# Changing a nanobody against a bacterial NIPSNAP domain-containing protein

The target is a NIPSNAP domain-containing protein from bacteria: MKAKVVEKVKFAPGKWKEAGALMKNFMEMAQKQGFPPVKIYGFISGGDVVQTLNFVTDWDSLGNMETVMDKMFSDPRMLEMMEKWSNVVESHEVSILKELSPEELGM

The starting nanobody, numbered sequentially along its chain: QVQLQESGGGLVQPGGSLRLSCAASGTISRFFLVGWYRQAPGKERELVASIARRGSTKYAESVEGRFTISRDNVKNTLYLQMNSLKPEDTAMYYCRDLYTHSWGQGTQVTVSS

Here is the predicted structure of the unmutated complex.
Amino acid sequence: MKAKVVEKVKFAPGKWKEAGALMKNFMEMAQKQGFPPVKIYGFISGGDVVQTLNFVTDWDSLGNMETVMDKMFSDPRMLEMMEKWSNVVESHEVSILKELSPEELGM
Amino acid sequence: QVQLQESGGGLVQPGGSLRLSCAASGTISRFFLVGWYRQAPGKERELVASIARRGSTKYAESVEGRFTISRDNVKNTLYLQMNSLKPEDTAMYYCRDLYTHSWGQGTQVTVSS
């Protein structure tokens, strides 16, 4: 089953430089661990436009996603990086979505 | 958002043992990295132990050899077995999902004669 992971992150005011450095480190680690391309979206409008980004990855299967994520979160540096991340974000929400067909919805 | 609820704290004598539990709402199979933190009065919250979903663990030096972190993915529960407890282990203990930055409410552990 294909999966779309959407990570909505709201950043703390005044923390952009530190957040940027951490994001660079996360992206480098993700590339080495076999993540699919990470797409980054900002809001043009809507209730969450202030200091909020969406990081989107598309996975061929939940199993592959879990395998790759397990490798990334087993990296010895991950604990410290997540500690630093918590200081620069107000929230970090993770949604795992599957695409539904009209037939699955009775259409 | 994941909801986390700690239990198992209490008053215990030095040298005693306690087992903390953290129940998670939803599916714990998405908990790629989870851990226990503690905060003593007047001190900063500190990491006690962490466990990755594949089982690798990390402990604070002050608790290594005495505390054991484990997880049960079927019951959606994280555990901390605390042995050989010392007065300096007295703190509020919190479980945390490090991926989503979610915290539990805490459970008090008090070690005193």

All structures and binding outcomes here are computed predictions, not laboratory measurements.

## 1. L98K

What happens when lysine replaces L98 in the binder's CDR3 loop?

Prediction: The mutant ranks far lower than the starting nanobody, which remains the working design. L98 rests against target M82, whereas with lysine the model cannot place the binder reliably. Burying a charge beside methionine is probably costly.

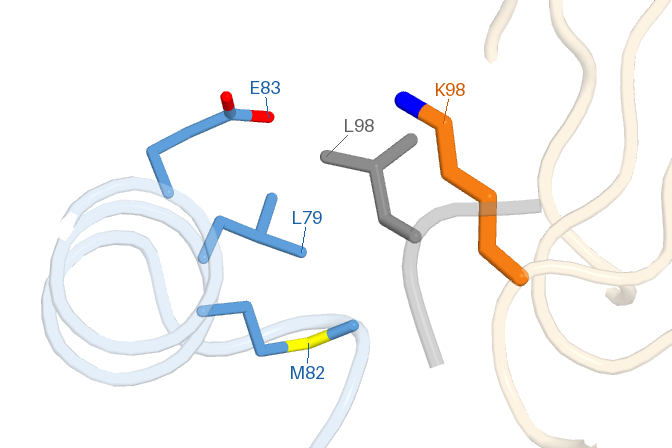
L98K near target L79, M82 and E83, with the old side chain gray, the new one orange and target residues blue. Here and below, any dashes link polar atoms that lie close in one sampled model; only those that persist from model to model count as bonds in the text.

## 2. R30S

How does the binder fare with R30S, a small polar residue in CDR1?

Prediction: It ranks about the same, and R30 stays. The arginine forms a salt bridge with target E66, while serine finds no lasting partner. That bridge apparently adds little overall.

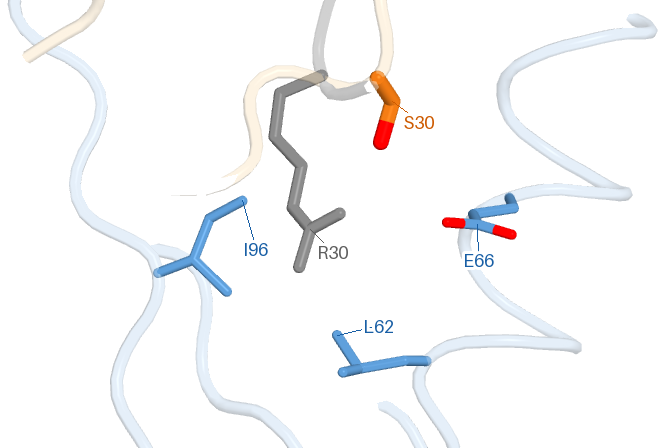
R30S beside target L62, E66 and I96.

## 3. Y99I

What does exchanging a CDR3 ring for a branched chain, Y99I, do?

Prediction: The change is computed to be unfavorable and is dropped. Y99 hydrogen bonds to target E7 and lies against M69, F73 and V94. Of these, isoleucine keeps only F73, adding a backbone hydrogen bond with target H92. Binder R53 also loses its salt bridge to target D70. The smaller side chain seems to fill this site poorly.

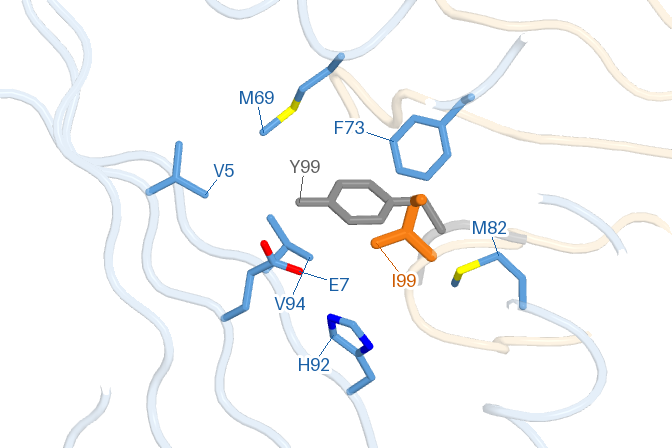
Y99I among target E7, M69, F73, H92 and V94.

## 4. R30K, R53H, Y99I and H101L

What follows from combining R30K in CDR1, R53H in CDR2, and Y99I and H101L in CDR3?

Prediction: This mutant is far less likely to bind, by the model, and is set aside. The original arginines pair with target E66 and, for R53, D70; Y99 covers a largely hydrophobic patch, and H101 meets target S86 and H92. No dependable arrangement emerges for their replacements. Y99I is unfavorable alone, but the others' shares cannot be separated.

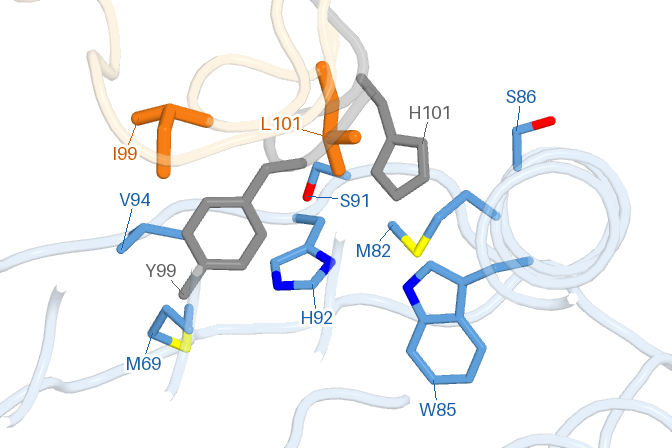
Y99I and H101L, overlaid on the earlier design's pose, near target M69, M82, S86, H92 and V94.

## 5. Y99F

What if Y99F removes just the hydroxyl from this CDR3 ring?

Prediction: The ranking holds steady, and the working design keeps Y99. Phenylalanine gives up the hydrogen bond to target E7 but retains M69, F73 and V94 and reaches I96. This suggests that the ring matters more than its hydroxyl.

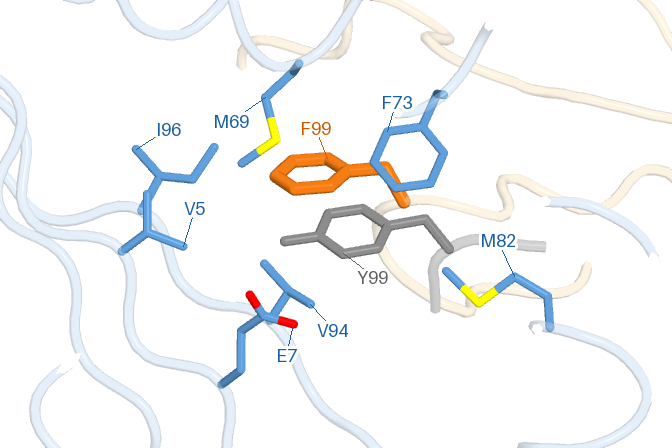
Y99F with target E7, M69, F73, V94 and I96.

## 6. R30L

How does a hydrophobic side chain in CDR1, R30L, affect the complex?

Prediction: It is predicted to stabilize the complex, and this mutant becomes the working design. Leucine trades the salt bridge with target E66 for contact with M65. Binder L33 also gains target M78, and binder R54 hydrogen bonds to the backbone of target T67. Nonpolar contact may suit this spot better than an ion pair competing with water.

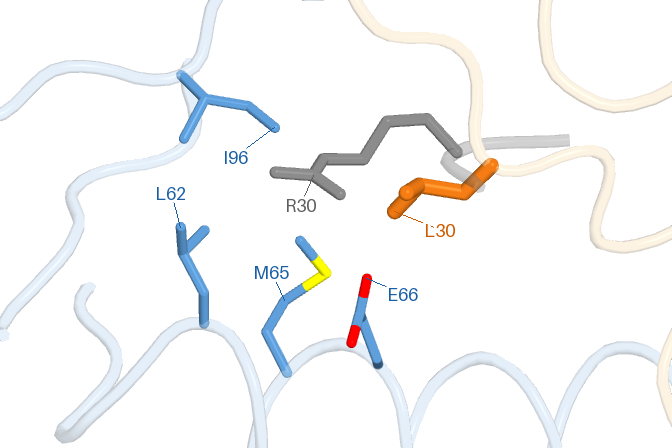
R30L next to target L62, M65, E66 and I96.

## 7. L33Y

What is the effect of L33Y, a larger residue in CDR1?

Prediction: The mutant ranks far worse, so L33 stays. Leucine touches target F73, M78 and L79; tyrosine keeps F73 and L79 but loses M78. Despite some gains elsewhere, binder F32 leaves target D70, and binder R96 loses its hydrogen bond to target S86. The bulky ring may push neighboring contacts out of register.

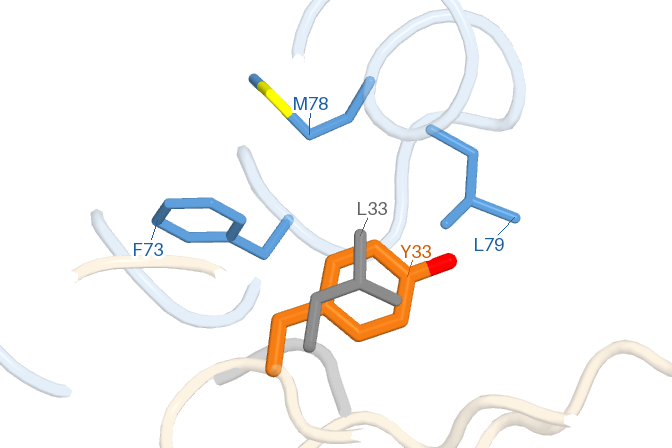
L33Y facing target F73, M78 and L79.

## 8. L30M

How does methionine compare with the CDR1 leucine in L30M?

Prediction: It ranks lower, and L30 is retained. Methionine lies against target E66 instead of M65, while binder L33 loses target M78 and L79. Hydrophobic character alone seems insufficient, and leucine's compact, branched shape may count.

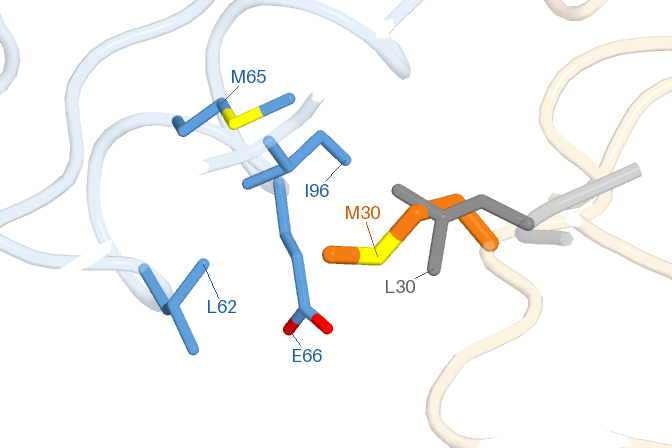
L30M alongside target L62, M65, E66 and I96.

## 9. L98I

What comes of moving a side-chain branch in CDR3 with L98I?

Prediction: The change is predicted to destabilize the complex and is not kept. In the working design, L98 touches target L79 and M82; isoleucine reaches only M82. Binder F32 also gains target M65 but loses E66 and D70. Since the two side chains are isomers, shape is the likely cause.

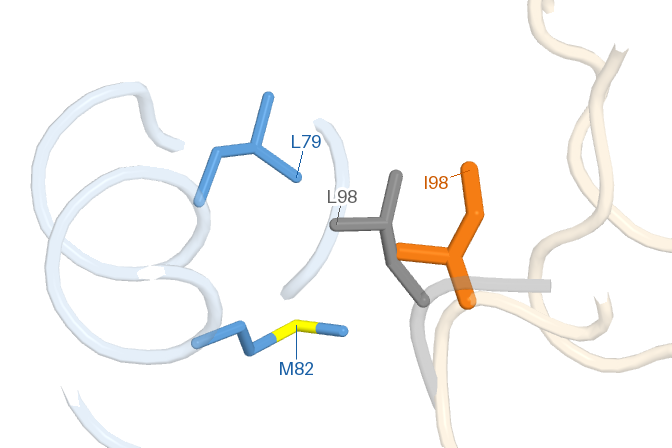
L98I by target L79 and M82.

## 10. R96A

What happens when R96A trims a CDR3 arginine to a methyl group?

Prediction: The mutant is less likely to bind, by the model, so R96 remains. Arginine makes a salt bridge with target E83 and a hydrogen bond with S86. Alanine makes neither, and binder L98 loses target L79 and M82. These polar links may help seat the nearby leucine.

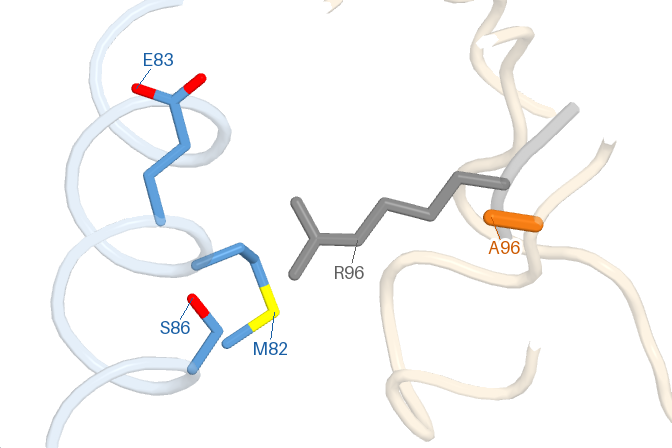
R96A opposite target M82, E83 and S86.

## 11. R54Y

How does CDR2 respond to an aromatic residue, R54Y?

Prediction: The change is computed to be roughly neutral and is not adopted. R54 touches target D70 and K71 and hydrogen bonds to the T67 backbone. Tyrosine keeps only D70, so the arginine's other contacts appear dispensable.

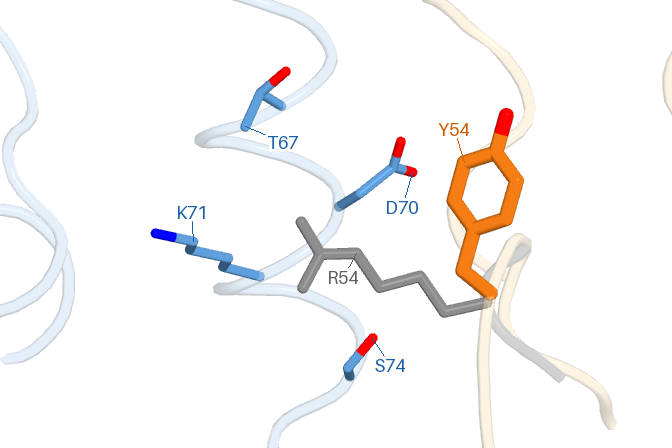
R54Y near target T67, D70, K71 and S74.

## 12. H101F

What does a larger, nonpolar ring in CDR3, H101F, do?

Prediction: The mutant ranks worse and is discarded. Both rings contact target M82, W85, S86 and H92, so the local partners do not explain the result. Farther away, binder Q1 loses target E93 and binder R54 loses its bond to target T67, perhaps reflecting a small adjustment in fit.

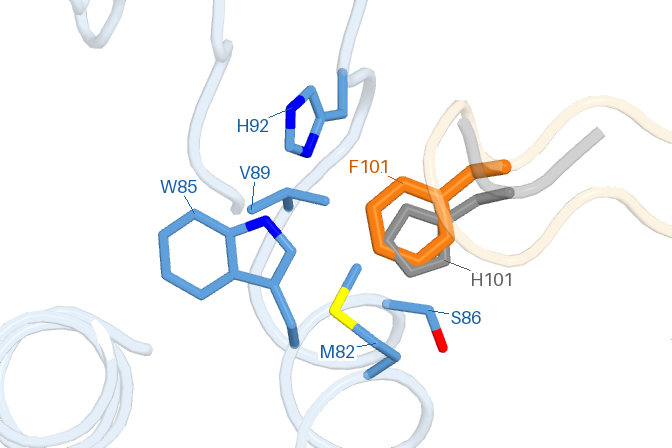
H101F among target M82, W85, S86, V89 and H92.

## 13. R53Y, L98R, Y99D and H101F

How does R53Y in CDR2 fare together with L98R, Y99D and H101F in CDR3?

Prediction: The combination is computed to be strongly unfavorable, and none of it is kept. No reliable pose is found. The changes remove the charge that pairs with target D70 and put charges where the binder meets target L79, M82, M69 and F73. Those hydrophobic residues plausibly suit charges poorly, though no single change can be blamed.

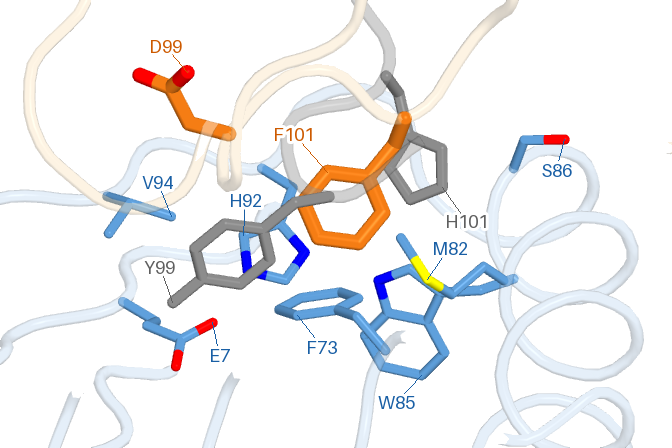
H101F and Y99D with target E7, F73, M82, W85, H92 and V94.

## 14. L30V, S50I, Y99K and T100I

What results from L30V in CDR1, S50I in CDR2, and Y99K and T100I in CDR3?

Prediction: The mutant ranks far lower, leaving the working design unchanged. The binder shifts position, and V30 lacks leucine's contact with target M65. I50 adds target F73 to serine's L79 contact, but K99 only grazes target V94, and I100 leaves V94 to brush target H92. Losing the ring at 99 probably contributes, although it is not isolated here.

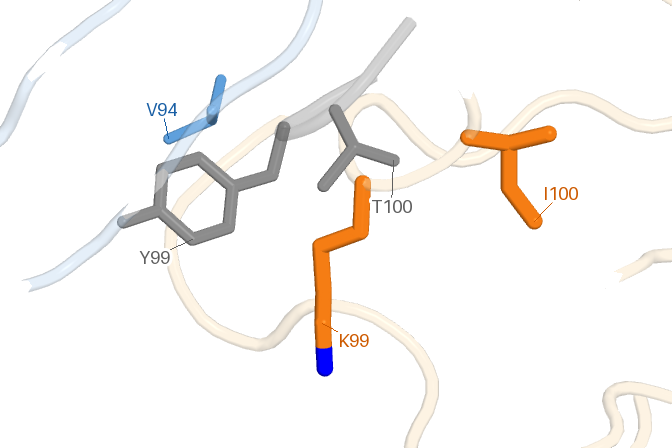
Y99K and T100I near target V94, with the old binder overlaid on the new pose.

## 15. Y99L

What if leucine takes the CDR3 tyrosine's place, as Y99L?

Prediction: This is predicted to destabilize the complex greatly, and Y99 stays. Tyrosine spans target E7, M69, F73 and V94, whereas the leucine mutant cannot be positioned with confidence. As with isoleucine, an aliphatic chain seems a poor substitute for a broad, flat ring.

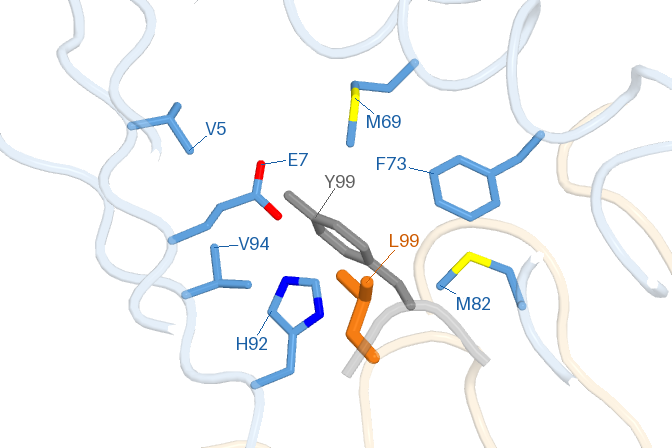
Y99L, superimposed on the earlier design's pose, with target E7, M69, F73 and V94.

## 16. F32Y

What does adding a hydroxyl in CDR1 through F32Y do?

Prediction: The two designs rank about level, and F32 is kept. Tyrosine preserves the contacts with target M69, D70 and F73, losing E66. The shared ring probably does most of the work.

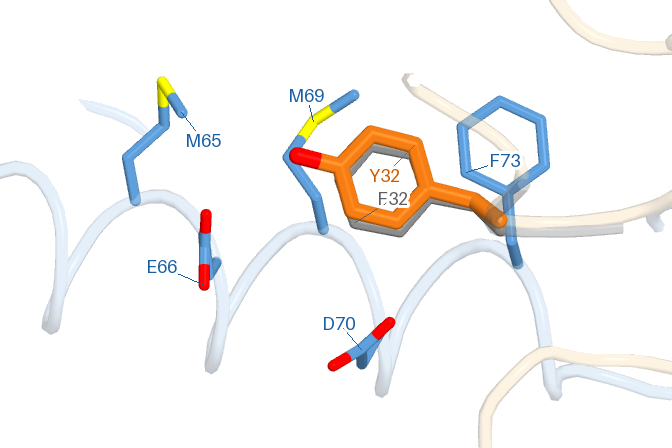
F32Y against target M65, E66, M69, D70 and F73.

## 17. H101L

How does the binder fare with H101L alone in CDR3?

Prediction: It ranks higher and becomes the working design. Leucine keeps histidine's contacts with target M82, S86 and H92 but not W85, and binder L98 loses M82. These losses do not explain the gain. Given the phenylalanine result, a modestly sized nonpolar chain may fit beside target M82 more easily than a ring.

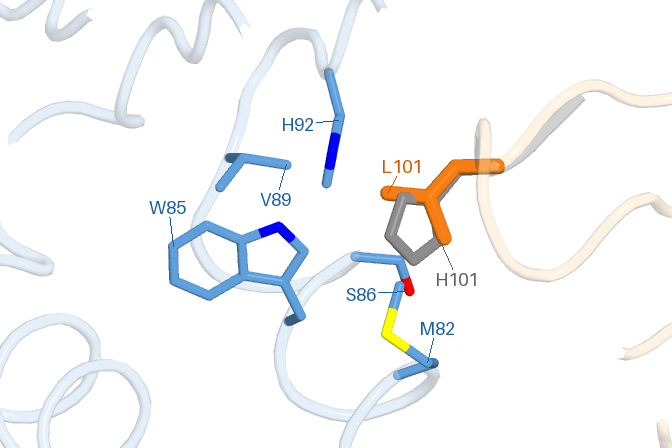
H101L beside target M82, W85, S86, V89 and H92.

## 18. Y99W

What happens when Y99W enlarges the CDR3 ring?

Prediction: The mutant is about as likely to bind, by the model, so Y99 remains. Tryptophan keeps tyrosine's partners, including the hydrogen bond to target E7, and adds V5 and I96. The site appears to accept a larger aromatic residue without rewarding the extra surface.

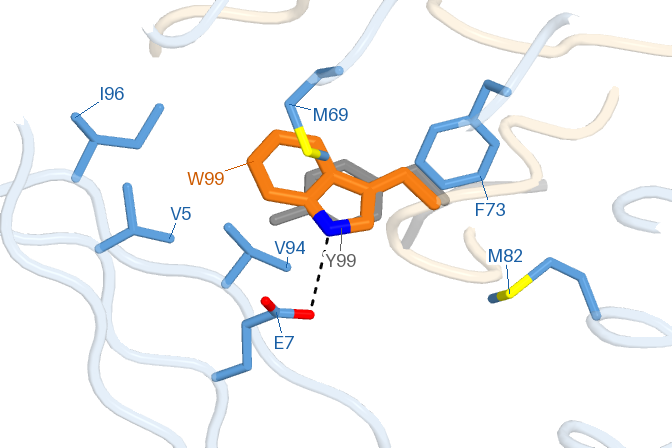
Y99W among target V5, E7, M69, F73, V94 and I96.

## 19. S29R, V34L, A52S and K58Q

What follows from S29R and V34L in CDR1 together with A52S and K58Q in CDR2?

Prediction: The set is computed to be favorable and enters the working design. A52 only skims target F73 and S74, whereas serine hydrogen bonds to S74. Q58 keeps lysine's contact with target L79 and adds a hydrogen bond to the P76 backbone. Binder positions 29 and 34 have no consistent target partner before or after. Elsewhere, binder Y37 gains contact with target E83, while binder L101 loses target H92. The new hydrogen bonds could explain the gain, but none of these changes is tested alone.

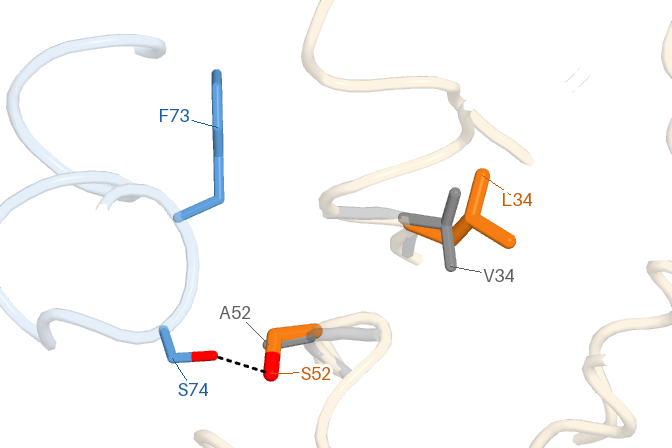
A52S and V34L with target F73 and S74.

## The resulting design

The best design overall carries S29R, R30L, V34L, A52S, K58Q and H101L. It ranks far better than the starting nanobody, and its interface is predicted with confidence.

Its sequence: QVQLQESGGGLVQPGGSLRLSCAASGTIRLFFLLGWYRQAPGKERELVASISRRGSTQYAESVEGRFTISRDNVKNTLYLQMNSLKPEDTAMYYCRDLYTLSWGQGTQVTVSS

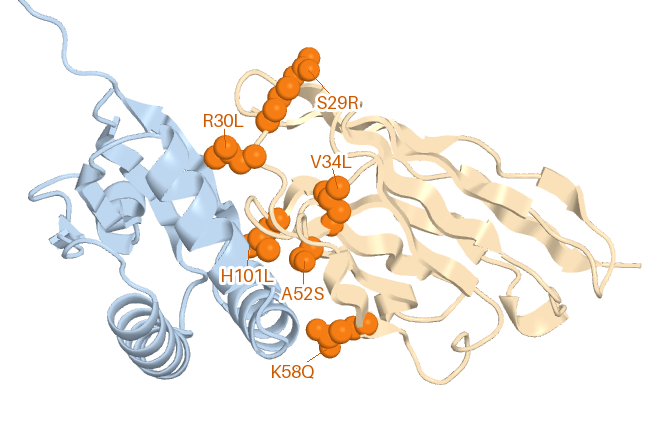
The whole final complex, with the target pale blue, the binder pale orange and side chains that differ from the start as orange spheres.

## What does this target want from a binder?

The predictions favor well-fitted hydrophobic side chains against the target's helical surface around M69, F73, L79 and M82. Binder position 99, which also reaches the target's strand residues E7 and V94, calls for an aromatic ring: tyrosine, phenylalanine and tryptophan rank alike. Position 32 accepts phenylalanine or tyrosine. Leucine ranks best among the residues tried at 30, 33, 98 and 101, although L30 ends up against target E66, so its benefit may not depend on M65.

Around this core, the predictions favor selected polar residues. Arginine outranks alanine at binder 96, though its links to target E83 and S86 do not persist in the final model. Binder S52 and Q58 hydrogen bond to target S74 and P76, but are supported only as part of a group. Binder R53 pairs with target D70 and is never changed alone, while position 54 tolerates tyrosine.

The predictions disfavor lysine or isoleucine at binder 98, aliphatic chains at 99, tyrosine at 33, phenylalanine at 101 and methionine at 30. On this target, the shape of a side chain appears to matter as much as its hydrophobicity.